# Side-chain replacements in an antibody Fv against Silvanigrella heme oxygenase

Target, heme oxygenase from Silvanigrella (possibly one domain of it): MNPEINKLDLSEKISLLLKSATSQLHDEVEQINIMSKSKPTIDNYIDYLKVLFKIFIPLEQKLLNYSEWKQNNFNFNLTKRVQHLIMDIHNLNVNKNEIIFSTNLPNIDSFEKALGIYYVLEGSSLGGQFLFKKMLLNYSDQLENKLNYLYGFGKETFKEWKIFIDNINNYAEINSAKKIDILNSALETFECFIYEFNEVKK

Starting Fv: VH: EVQLVESGGGLVQPGGSLRLSCAASGFLSGGPYMHWVRQAPGKGLEWVAYIDPVLDETYYADSVKGRFTISADTSKNTAYLQMNSLRAEDTAVYYCARGQFGFFGSSTRAHYWGQGTLVTVSS VL: DIQMTQSPSSLSASVGDRVTITCRASQSIGTALAWYQQKPGKAPKLLIYSASFLASGVPSRFSGSRSGTDFTLTISSLQPEDFATYYCQQTFLGKITFGQGTKVEIK

Predicted structure:
Amino acid sequence: MNPEINKLDLSEKISLLLKSATSQLHDEVEQINIMSKSKPTIDNYIDYLKVLFKIFIPLEQKLLNYSEWKQNNFNFNLTKRVQHLIMDIHNLNVNKNEIIFSTNLPNIDSFEKALGIYYVLEGSSLGGQFLFKKMLLNYSDQLENKLNYLYGFGKETFKEWKIFIDNINNYAEINSAKKIDILNSALETFECFIYEFNEVKK
Amino acid sequence: EVQLVESGGGLVQPGGSLRLSCAASGFLSGGPYMHWVRQAPGKGLEWVAYIDPVLDETYYADSVKGRFTISADTSKNTAYLQMNSLRAEDTAVYYCARGQFGFFGSSTRAHYWGQGTLVTVSS
Amino acid sequence: DIQMTQSPSSLSASVGDRVTITCRASQSIGTALAWYQQKPGKAPKLLIYSASFLASGVPSRFSGSRSGTDFTLTISSLQPEDFATYYCQQTFLGKITFGQGTKVEIK
């Protein structure tokens, strides 16, 4: 069992377990994330979007195929996020055909693993409105219609997050084995982001 | 660019109540955890409570559980600490603190701090 | 509950000295540890997060390290503005516990 998971009380809600298990990798991503600077450049923003493209595009394609999203009343929001990301890449004149997908993607062979991946991908967008405002204040004319991913769902962003968290808590309540797979896939997805943020700096 | 302003401290008798407020500026509604940390005169820091304002999930130190209630109004970017059944040992400067927004939302570490508000519980 | 044992409780040092403060967790917390500096009459200031990462704007003379459940804050060459009280904090599992503090005084 992953050391981050060994110290957890698996009787607890999956949302608290996810928060606890991923907190260290979250801090590591924050340390290395190029957009964490006080004034990120437009080139920093382009590199950030390339990292997202390398991870979100292939994972969204795989996650979309699970019928369990509808069966368990989850809203599947990644398709819209991918559409926004592609739009931003295009509007920044970045050739998306030159962006090679990550070779470090988490393994996905169950809906539980899809849930753990989704937690990280959706969670990665929660800071978007803050970053949106920061980039708009610094570069307004240059980034008009190029911040669609960061804007996300506007006012609905946190409502959608709460809906997801309520649903994953309901889904995982009855089985500790479901919790372990969700937790492991979330950790693997964070590790993928850490790898790709380190690579984009080279 | 983040500023936290505490209010609501003062003198109160044992058994009384106070409500502290922490208004934040520079954030959008929703976002990072909000904390209350206290420091008794001449003593160290003691964490009191935190809230996840998006999920409305609350956590308390054992010393205040059942007596204190943390809450948030995300539309006003403000956290509150309702303190009931106050005791002399609750006398302290009460700080609010808040995490920083990042790539994956907010962290639980206390990056931004207010200047504190004094609560004195005395007969 | 997780207890944080911080040592020493105080120390006296001269400008230029290397200063080491330790914090021990009663159980494993991974790297979920932060260090804060507090000057009299002021709010605490975050120095180190995740055991070893410098917070923005913190001078490079500050460093943090971990060995198992033992955590260390080091000031490589003490400066006049570094005379303060230092606290460790653990944030594991949504519980937050501070150490008792270490007062660094001028000799």

The site was largely helical. Heavy-chain (HC) CDR-H3 placed aromatic side chains against target H26, V29, V120, F130 and F190, while CDR-H2 reached K13, K19 and the stretch from F158 to I165. The light chain (LC) lay along target S20 to Q31.

All structures and binding outcomes here were computed, and none was measured in an assay. Numbering runs sequentially along each chain rather than by an antibody scheme. Binder residues are marked HC or LC, and unmarked residues are the target's. Each round was built on, and compared with, the best design so far.

## Round 1: HC V54W/E57Y/F103Y and LC F53N

HC V54 had rested on F158, and HC E57 had formed salt bridges with K13 and K19. HC F103 had nestled among V29, N33, Y48, S124, F193 and F197, while LC F53 covered D27, E28 and Q31.

Predicted affinity decreased sharply, and the set was dropped. No reliable binding pose emerged, so the contacts offered no explanation. Added bulk, a lost charge or a hydroxyl in a mostly nonpolar pocket could each have contributed.

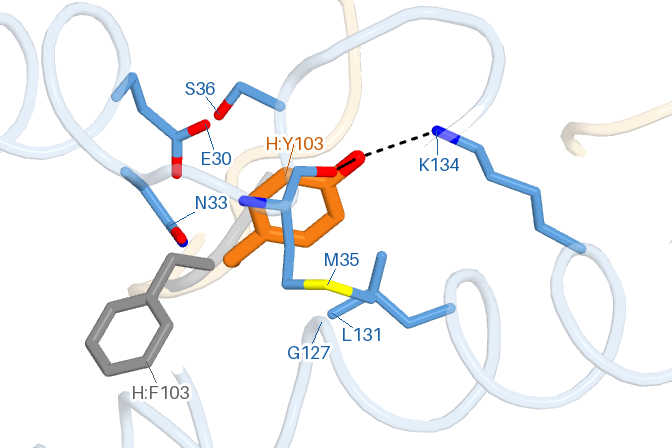
HC F103Y near target E30, N33 and G127, with the old side chain gray, the new one orange and target residues blue. These views use one predicted model apiece and draw its polar contacts as dashes; the text goes by what most predictions agree on, which may be fewer bonds.

## Round 2: LC G30T/F53N

LC G30 had only grazed K7, whereas the LC F53 ring lay over D27, E28 and Q31.

The pair was predicted to be neutral and was not kept. LC T30 reached E4, and LC N53 only brushed D27 and Q31. Either the ring mattered little on this polar surface, or the new contact offset its loss.

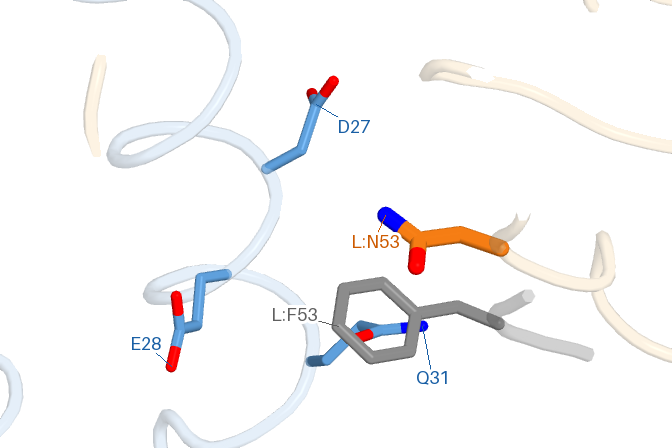
LC F53N beside target D27, E28 and Q31.

## Round 3: HC R109K

HC R109, in CDR-H3, had formed a salt bridge with D27.

Predicted affinity held steady, so arginine stayed. Lysine made the same bridge, suggesting that a positive charge on a long side chain was sufficient here.

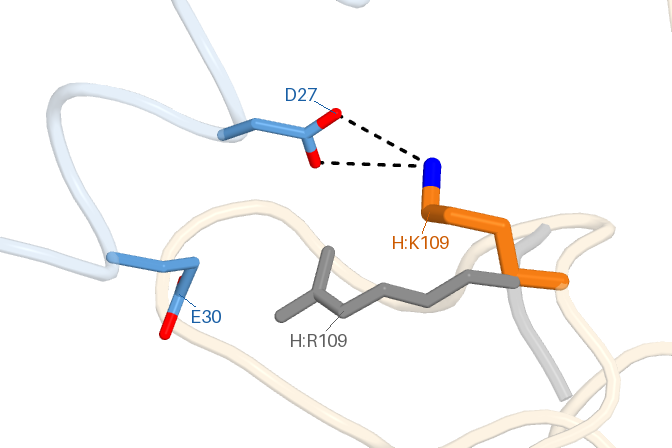
HC R109K with target D27 and E30.

## Round 4: HC L28M/G102L

HC L28, in CDR-H1, had leaned on Q129 and F130. HC G102 had made glancing contact with E30 and G127.

This variant was predicted to bind about as well and was set aside. HC M28 kept only a light touch on F130, while HC L102 settled against E30 and HC F101 gained G127. The gains and losses may have cancelled.

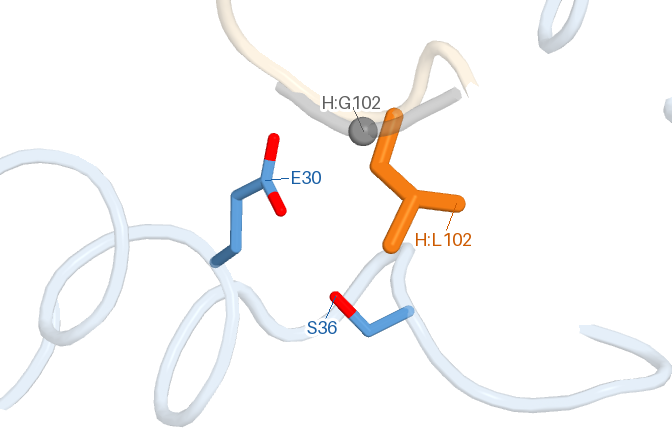
HC G102L near target E30 and S36.

## Round 5: HC D52G

HC D52 had paired its carboxylate with K19.

The replacement was predicted to be deleterious and was rejected. Glycine made no lasting contact, and the effects spread: HC Y33 lost its hydrogen bond to K19, HC V54 traded F158 for K162, and HC L55 left K162. A new salt bridge from HC D56 to K162 evidently did not compensate. Besides removing a charge, glycine may have loosened CDR-H2.

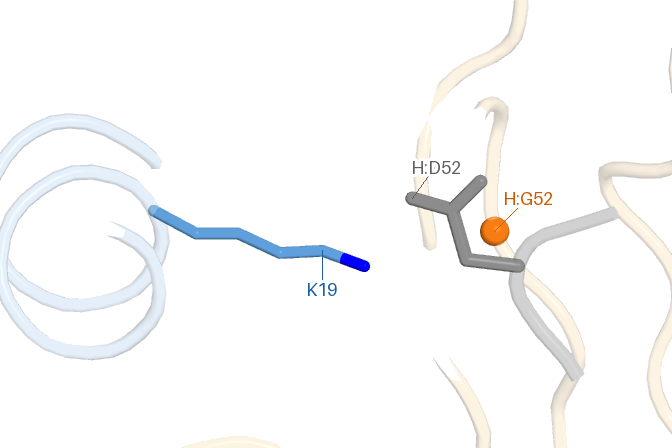
HC D52G and target K19.

## Round 6: HC Y33E

HC Y33 had both lain against K19 and hydrogen-bonded to it.

Predicted affinity was essentially unchanged, and tyrosine was retained. Glutamate formed a salt bridge with K19. With HC D52 and HC E57 already beside that lysine, another acid probably added no more than the ring had supplied.

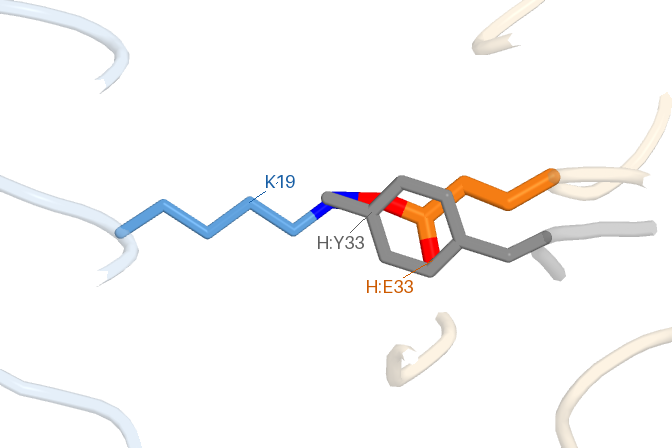
HC Y33E and target K19.

## Round 7: LC S50Y

The small LC S50, in CDR-L2, had sat against D27 and hydrogen-bonded to it.

The design was predicted to bind far worse and was discarded. Tyrosine spread across S23, Q24 and D27 but lacked the serine's hydrogen bond, and LC T31 lost its own bond to Q24. The ring probably crowded a close polar fit, so broader contact came at the expense of well-placed hydroxyls.

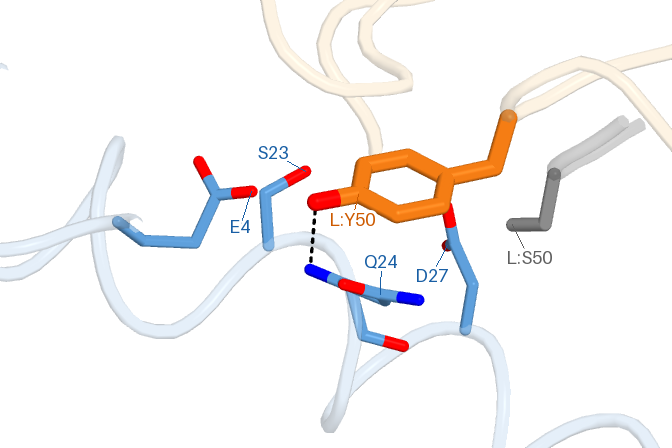
LC S50Y among target S23, Q24 and D27.

## Round 8: HC G30P/L55Y/R109S and LC S50A

HC G30 had skimmed F158, and HC L55 had rested on K162 and I165. HC R109 and LC S50 had held D27 by a salt bridge and a hydrogen bond, respectively.

A large decrease in predicted affinity ruled this set out. HC P30 still skimmed F158. HC Y55 reached K19, Y119 and I165, hydrogen-bonding to Y119. Nearby, HC Y50 replaced HC Y33 as a partner of K19, and HC E57 lost K13. HC S109 made no stable contact, and LC A50 touched D27 without bonding. Stripping these polar partners from D27 was a plausible cause, though no replacement was tested alone.

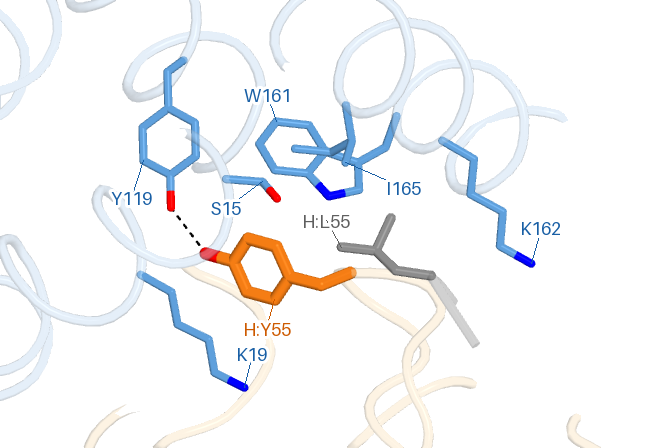
HC L55Y with target K19, Y119, K162 and I165.

## Round 9: HC G102S

HC G102 had lain just within reach of E30 and G127.

Serine was predicted to be neutral and was not adopted. It hydrogen-bonded to H26 and rested against E30. The new bond may have only repaid the cost of displacing water from these polar groups.

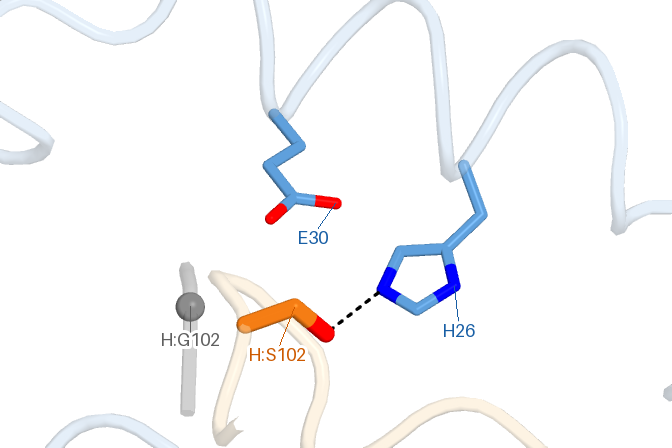
HC G102S beside target H26 and E30.

## Round 10: HC S107Y/R109K and LC I29G/S50E

HC S107 had brushed H26, and LC I29 had brushed K7. HC R109 and LC S50 had both engaged D27.

Predicted affinity decreased, and the starting design remained the best design so far. The pose shifted: HC Y107 merely grazed E30, the other new residues had no persistent contacts, and CDR-H2 rearranged around F158 and K162. Repulsion between LC E50 and D27 could have contributed, but was not isolated. HC K109, tolerated on its own, no longer made its salt bridge.

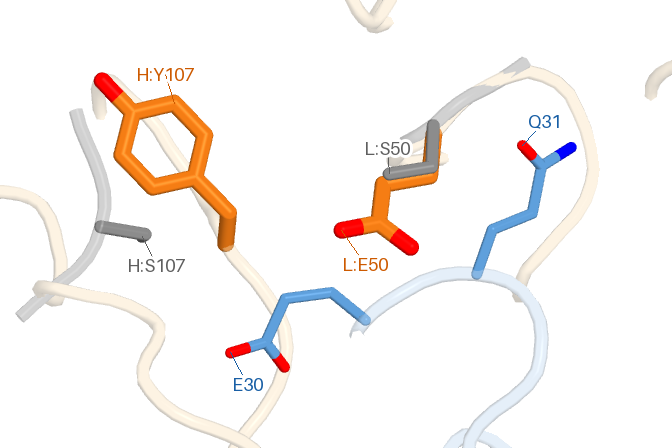
LC S50E and HC S107Y near target E30 and Q31, with the old binder laid onto the new pose.

## Round 11: LC T31N

LC T31, in CDR-L1, had touched Q24 and shared a hydrogen bond with it.

Predicted binding stayed about level, and the replacement was not carried forward. Asparagine preserved both interactions, so another compact polar side chain apparently served equally well.

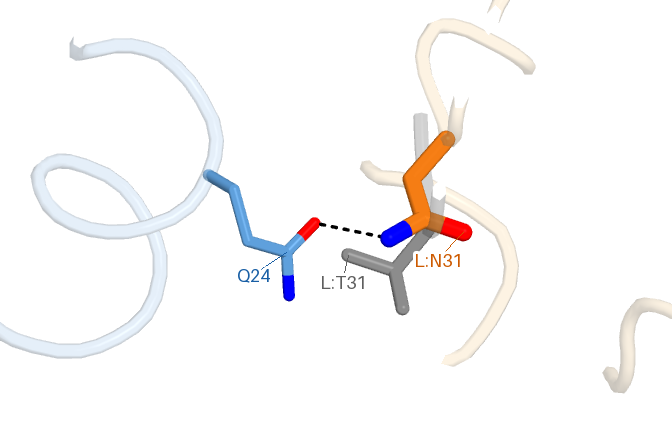
LC T31N and target Q24.

## Round 12: HC L55I/T108I

HC L55 had lain against K162 and I165, while HC T108 had no consistent target contact.

Predicted affinity increased, making this the best design so far. HC I55 kept the same partners, HC I108 still had none, and neighboring HC V54 gained W161. Isoleucine's branching may have seated CDR-H2 better on this hydrophobic patch, but an indirect effect of HC T108I on CDR-H3 was also possible.

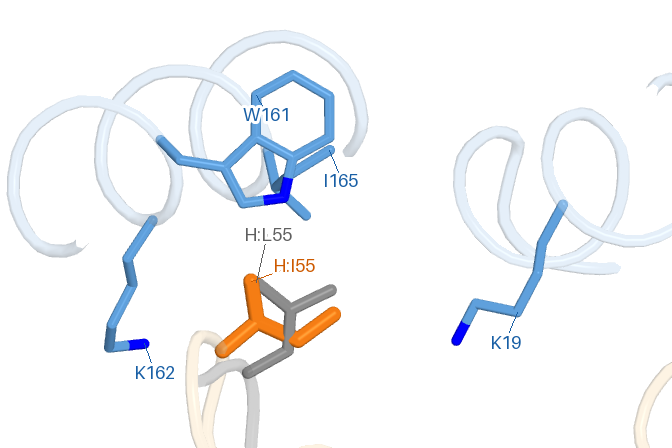
HC L55I with target W161, K162 and I165.

## Round 13: HC S107P

HC S107 had made only marginal contact with H26.

Proline was predicted to be beneficial and joined the best design so far. It scarcely touched D27, but the backbone of HC S106 gained a hydrogen bond to K19. Meanwhile, K19 lost its hydrogen bond with HC Y33 and its salt bridge with HC D52, showing that this bridge was dispensable in the new arrangement. Proline restricts backbone rotation and may have held CDR-H3 in a favorable shape.

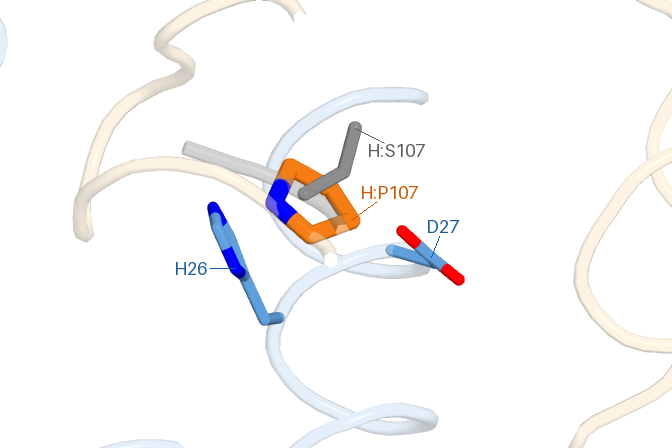
HC S107P near target H26 and D27.

## Round 14: HC P32Y and LC G30L/T31S/A32N

HC P32 and LC A32 had made no sustained target contact. LC G30 had just reached E4, and LC T31 had hydrogen-bonded to Q24.

The combination was predicted to bind better and became the best design so far. LC L30 fitted against E4, L8 and A21, LC S31 kept the bond to Q24, and LC N32 hydrogen-bonded to the backbone of S20, which LC F92 now also touched. HC Y32 stayed off the target, yet the backbones of HC F103 and HC F104 gained bonds to G127 and E30, respectively. A fuller CDR-L1 surface probably helped, although credit could not be divided among the replacements.

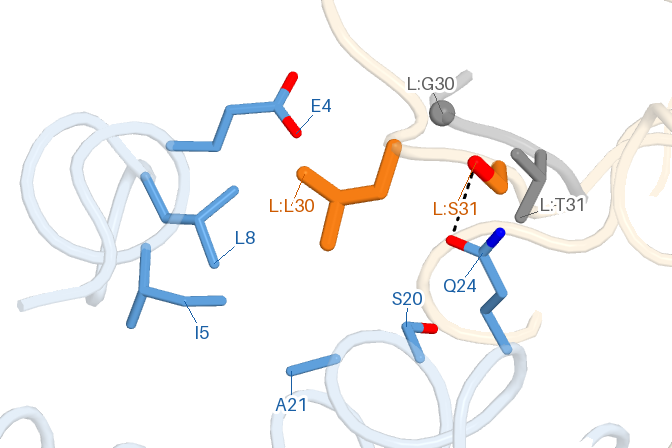
LC G30L/T31S with target E4, L8, A21 and Q24.

## Round 15: HC Y33F

By this stage, HC Y33 lay against K19 without a hydrogen bond.

Removing its hydroxyl left predicted affinity about the same, and tyrosine stayed. Phenylalanine made the same contact, as would be expected if the hydroxyl contributed little.

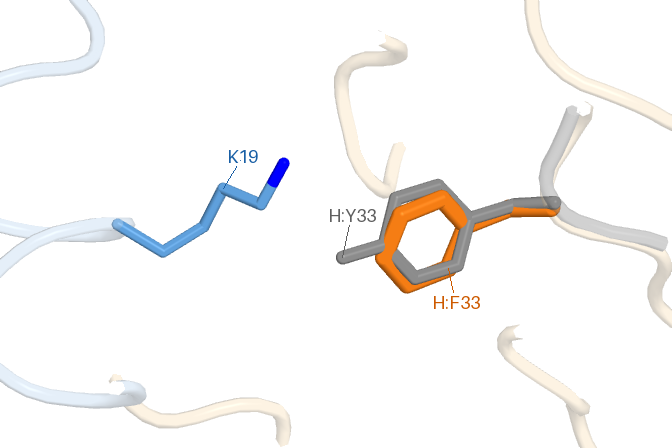
HC Y33F and target K19.

## Round 16: HC Y33M

The starting point was again the HC Y33 ring resting on K19.

Methionine was predicted to be neutral and was passed over. It still covered K19, and HC F27 picked up K133. Together with the glutamate and phenylalanine variants, this suggested that the position did not need an aromatic ring.

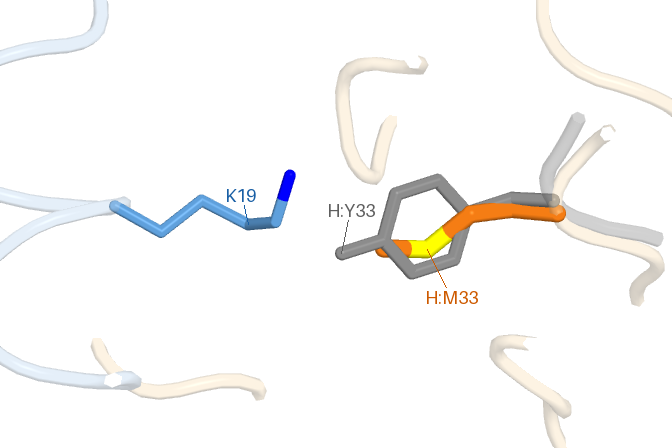
HC Y33M and target K19.

## Round 17: HC V54L/I55S/F104V and LC L30F

HC V54 had contacted F158 and W161, and HC I55 had contacted K162 and I165. HC F104 had filled the space among H26, V29, V120, S124 and F190. LC L30 had covered E4, L8 and A21.

This design was predicted to bind worse and was not kept. HC L54 retained its partners and LC F30 added I5, but HC S55 lost I165 and only grazed K162. HC V104 gave up V29 and S124 for Y119 and G123, while HC F103 lost N33 and its backbone bond to G127. Shrinking the hydrophobic side chains at HC 55 and HC 104 was the likeliest cost, though their effects were not separated.

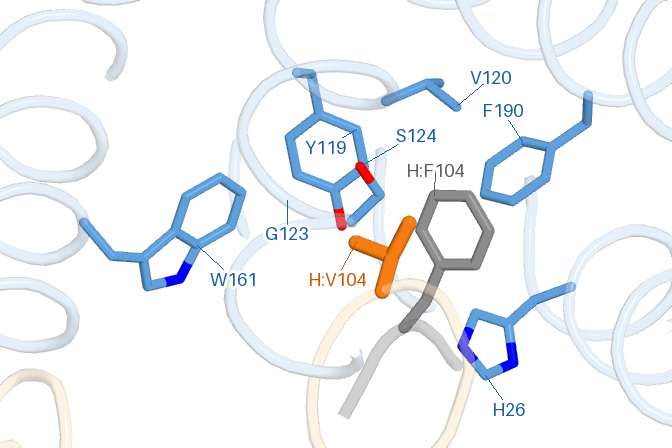
HC F104V among target H26, V120, G123 and F190.

## The resulting design

The best design overall came from round 14 and carried HC P32Y/L55I/S107P/T108I and LC G30L/T31S/A32N. It was predicted to bind far better than the start, with a confidently modelled interface.

Final Fv: VH: EVQLVESGGGLVQPGGSLRLSCAASGFLSGGYYMHWVRQAPGKGLEWVAYIDPVIDETYYADSVKGRFTISADTSKNTAYLQMNSLRAEDTAVYYCARGQFGFFGSPIRAHYWGQGTLVTVSS VL: DIQMTQSPSSLSASVGDRVTITCRASQSILSNLAWYQQKPGKAPKLLIYSASFLASGVPSRFSGSRSGTDFTLTISSLQPEDFATYYCQQTFLGKITFGQGTKVEIK

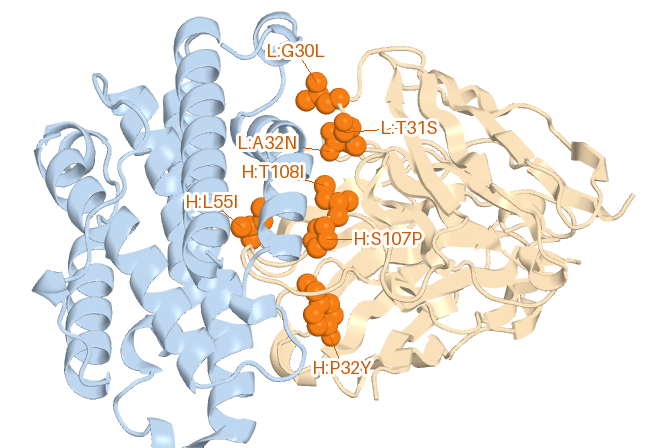
The whole final complex, with the target pale blue, the binder pale orange and side chains that differ from the start as orange spheres.

## What the predictions favor against this target

The predictions favored a hydrophobic CDR-H3 core: HC F101 on L126, G127 and F130, HC F103 against N33 and Y48, and HC F104 reaching V120 and F190. The last two were changed only within deleterious sets, and HC F101 was never varied. Proline at HC 107 supported this loop. Branched aliphatic side chains at HC 54 and HC 55 suited the patch from F158 to I165, with HC E57 nearby pairing with K13.

Along S20 to D27, the models favored compact polar residues: serine at LC 50, threonine, asparagine or serine at LC 31, and, as part of a beneficial set, asparagine at LC 32 beside leucine at LC 30. D27 was well matched by arginine or lysine at HC 109. HC 33 and HC 102 tolerated varied side chains without predicted gain.

The clearest replacements to avoid were tyrosine at LC 50 and glycine at HC 52. Sets that removed the polar partners of D27 or shrank the hydrophobic anchors were also disfavored, and extra contacts alone did not ensure higher predicted affinity.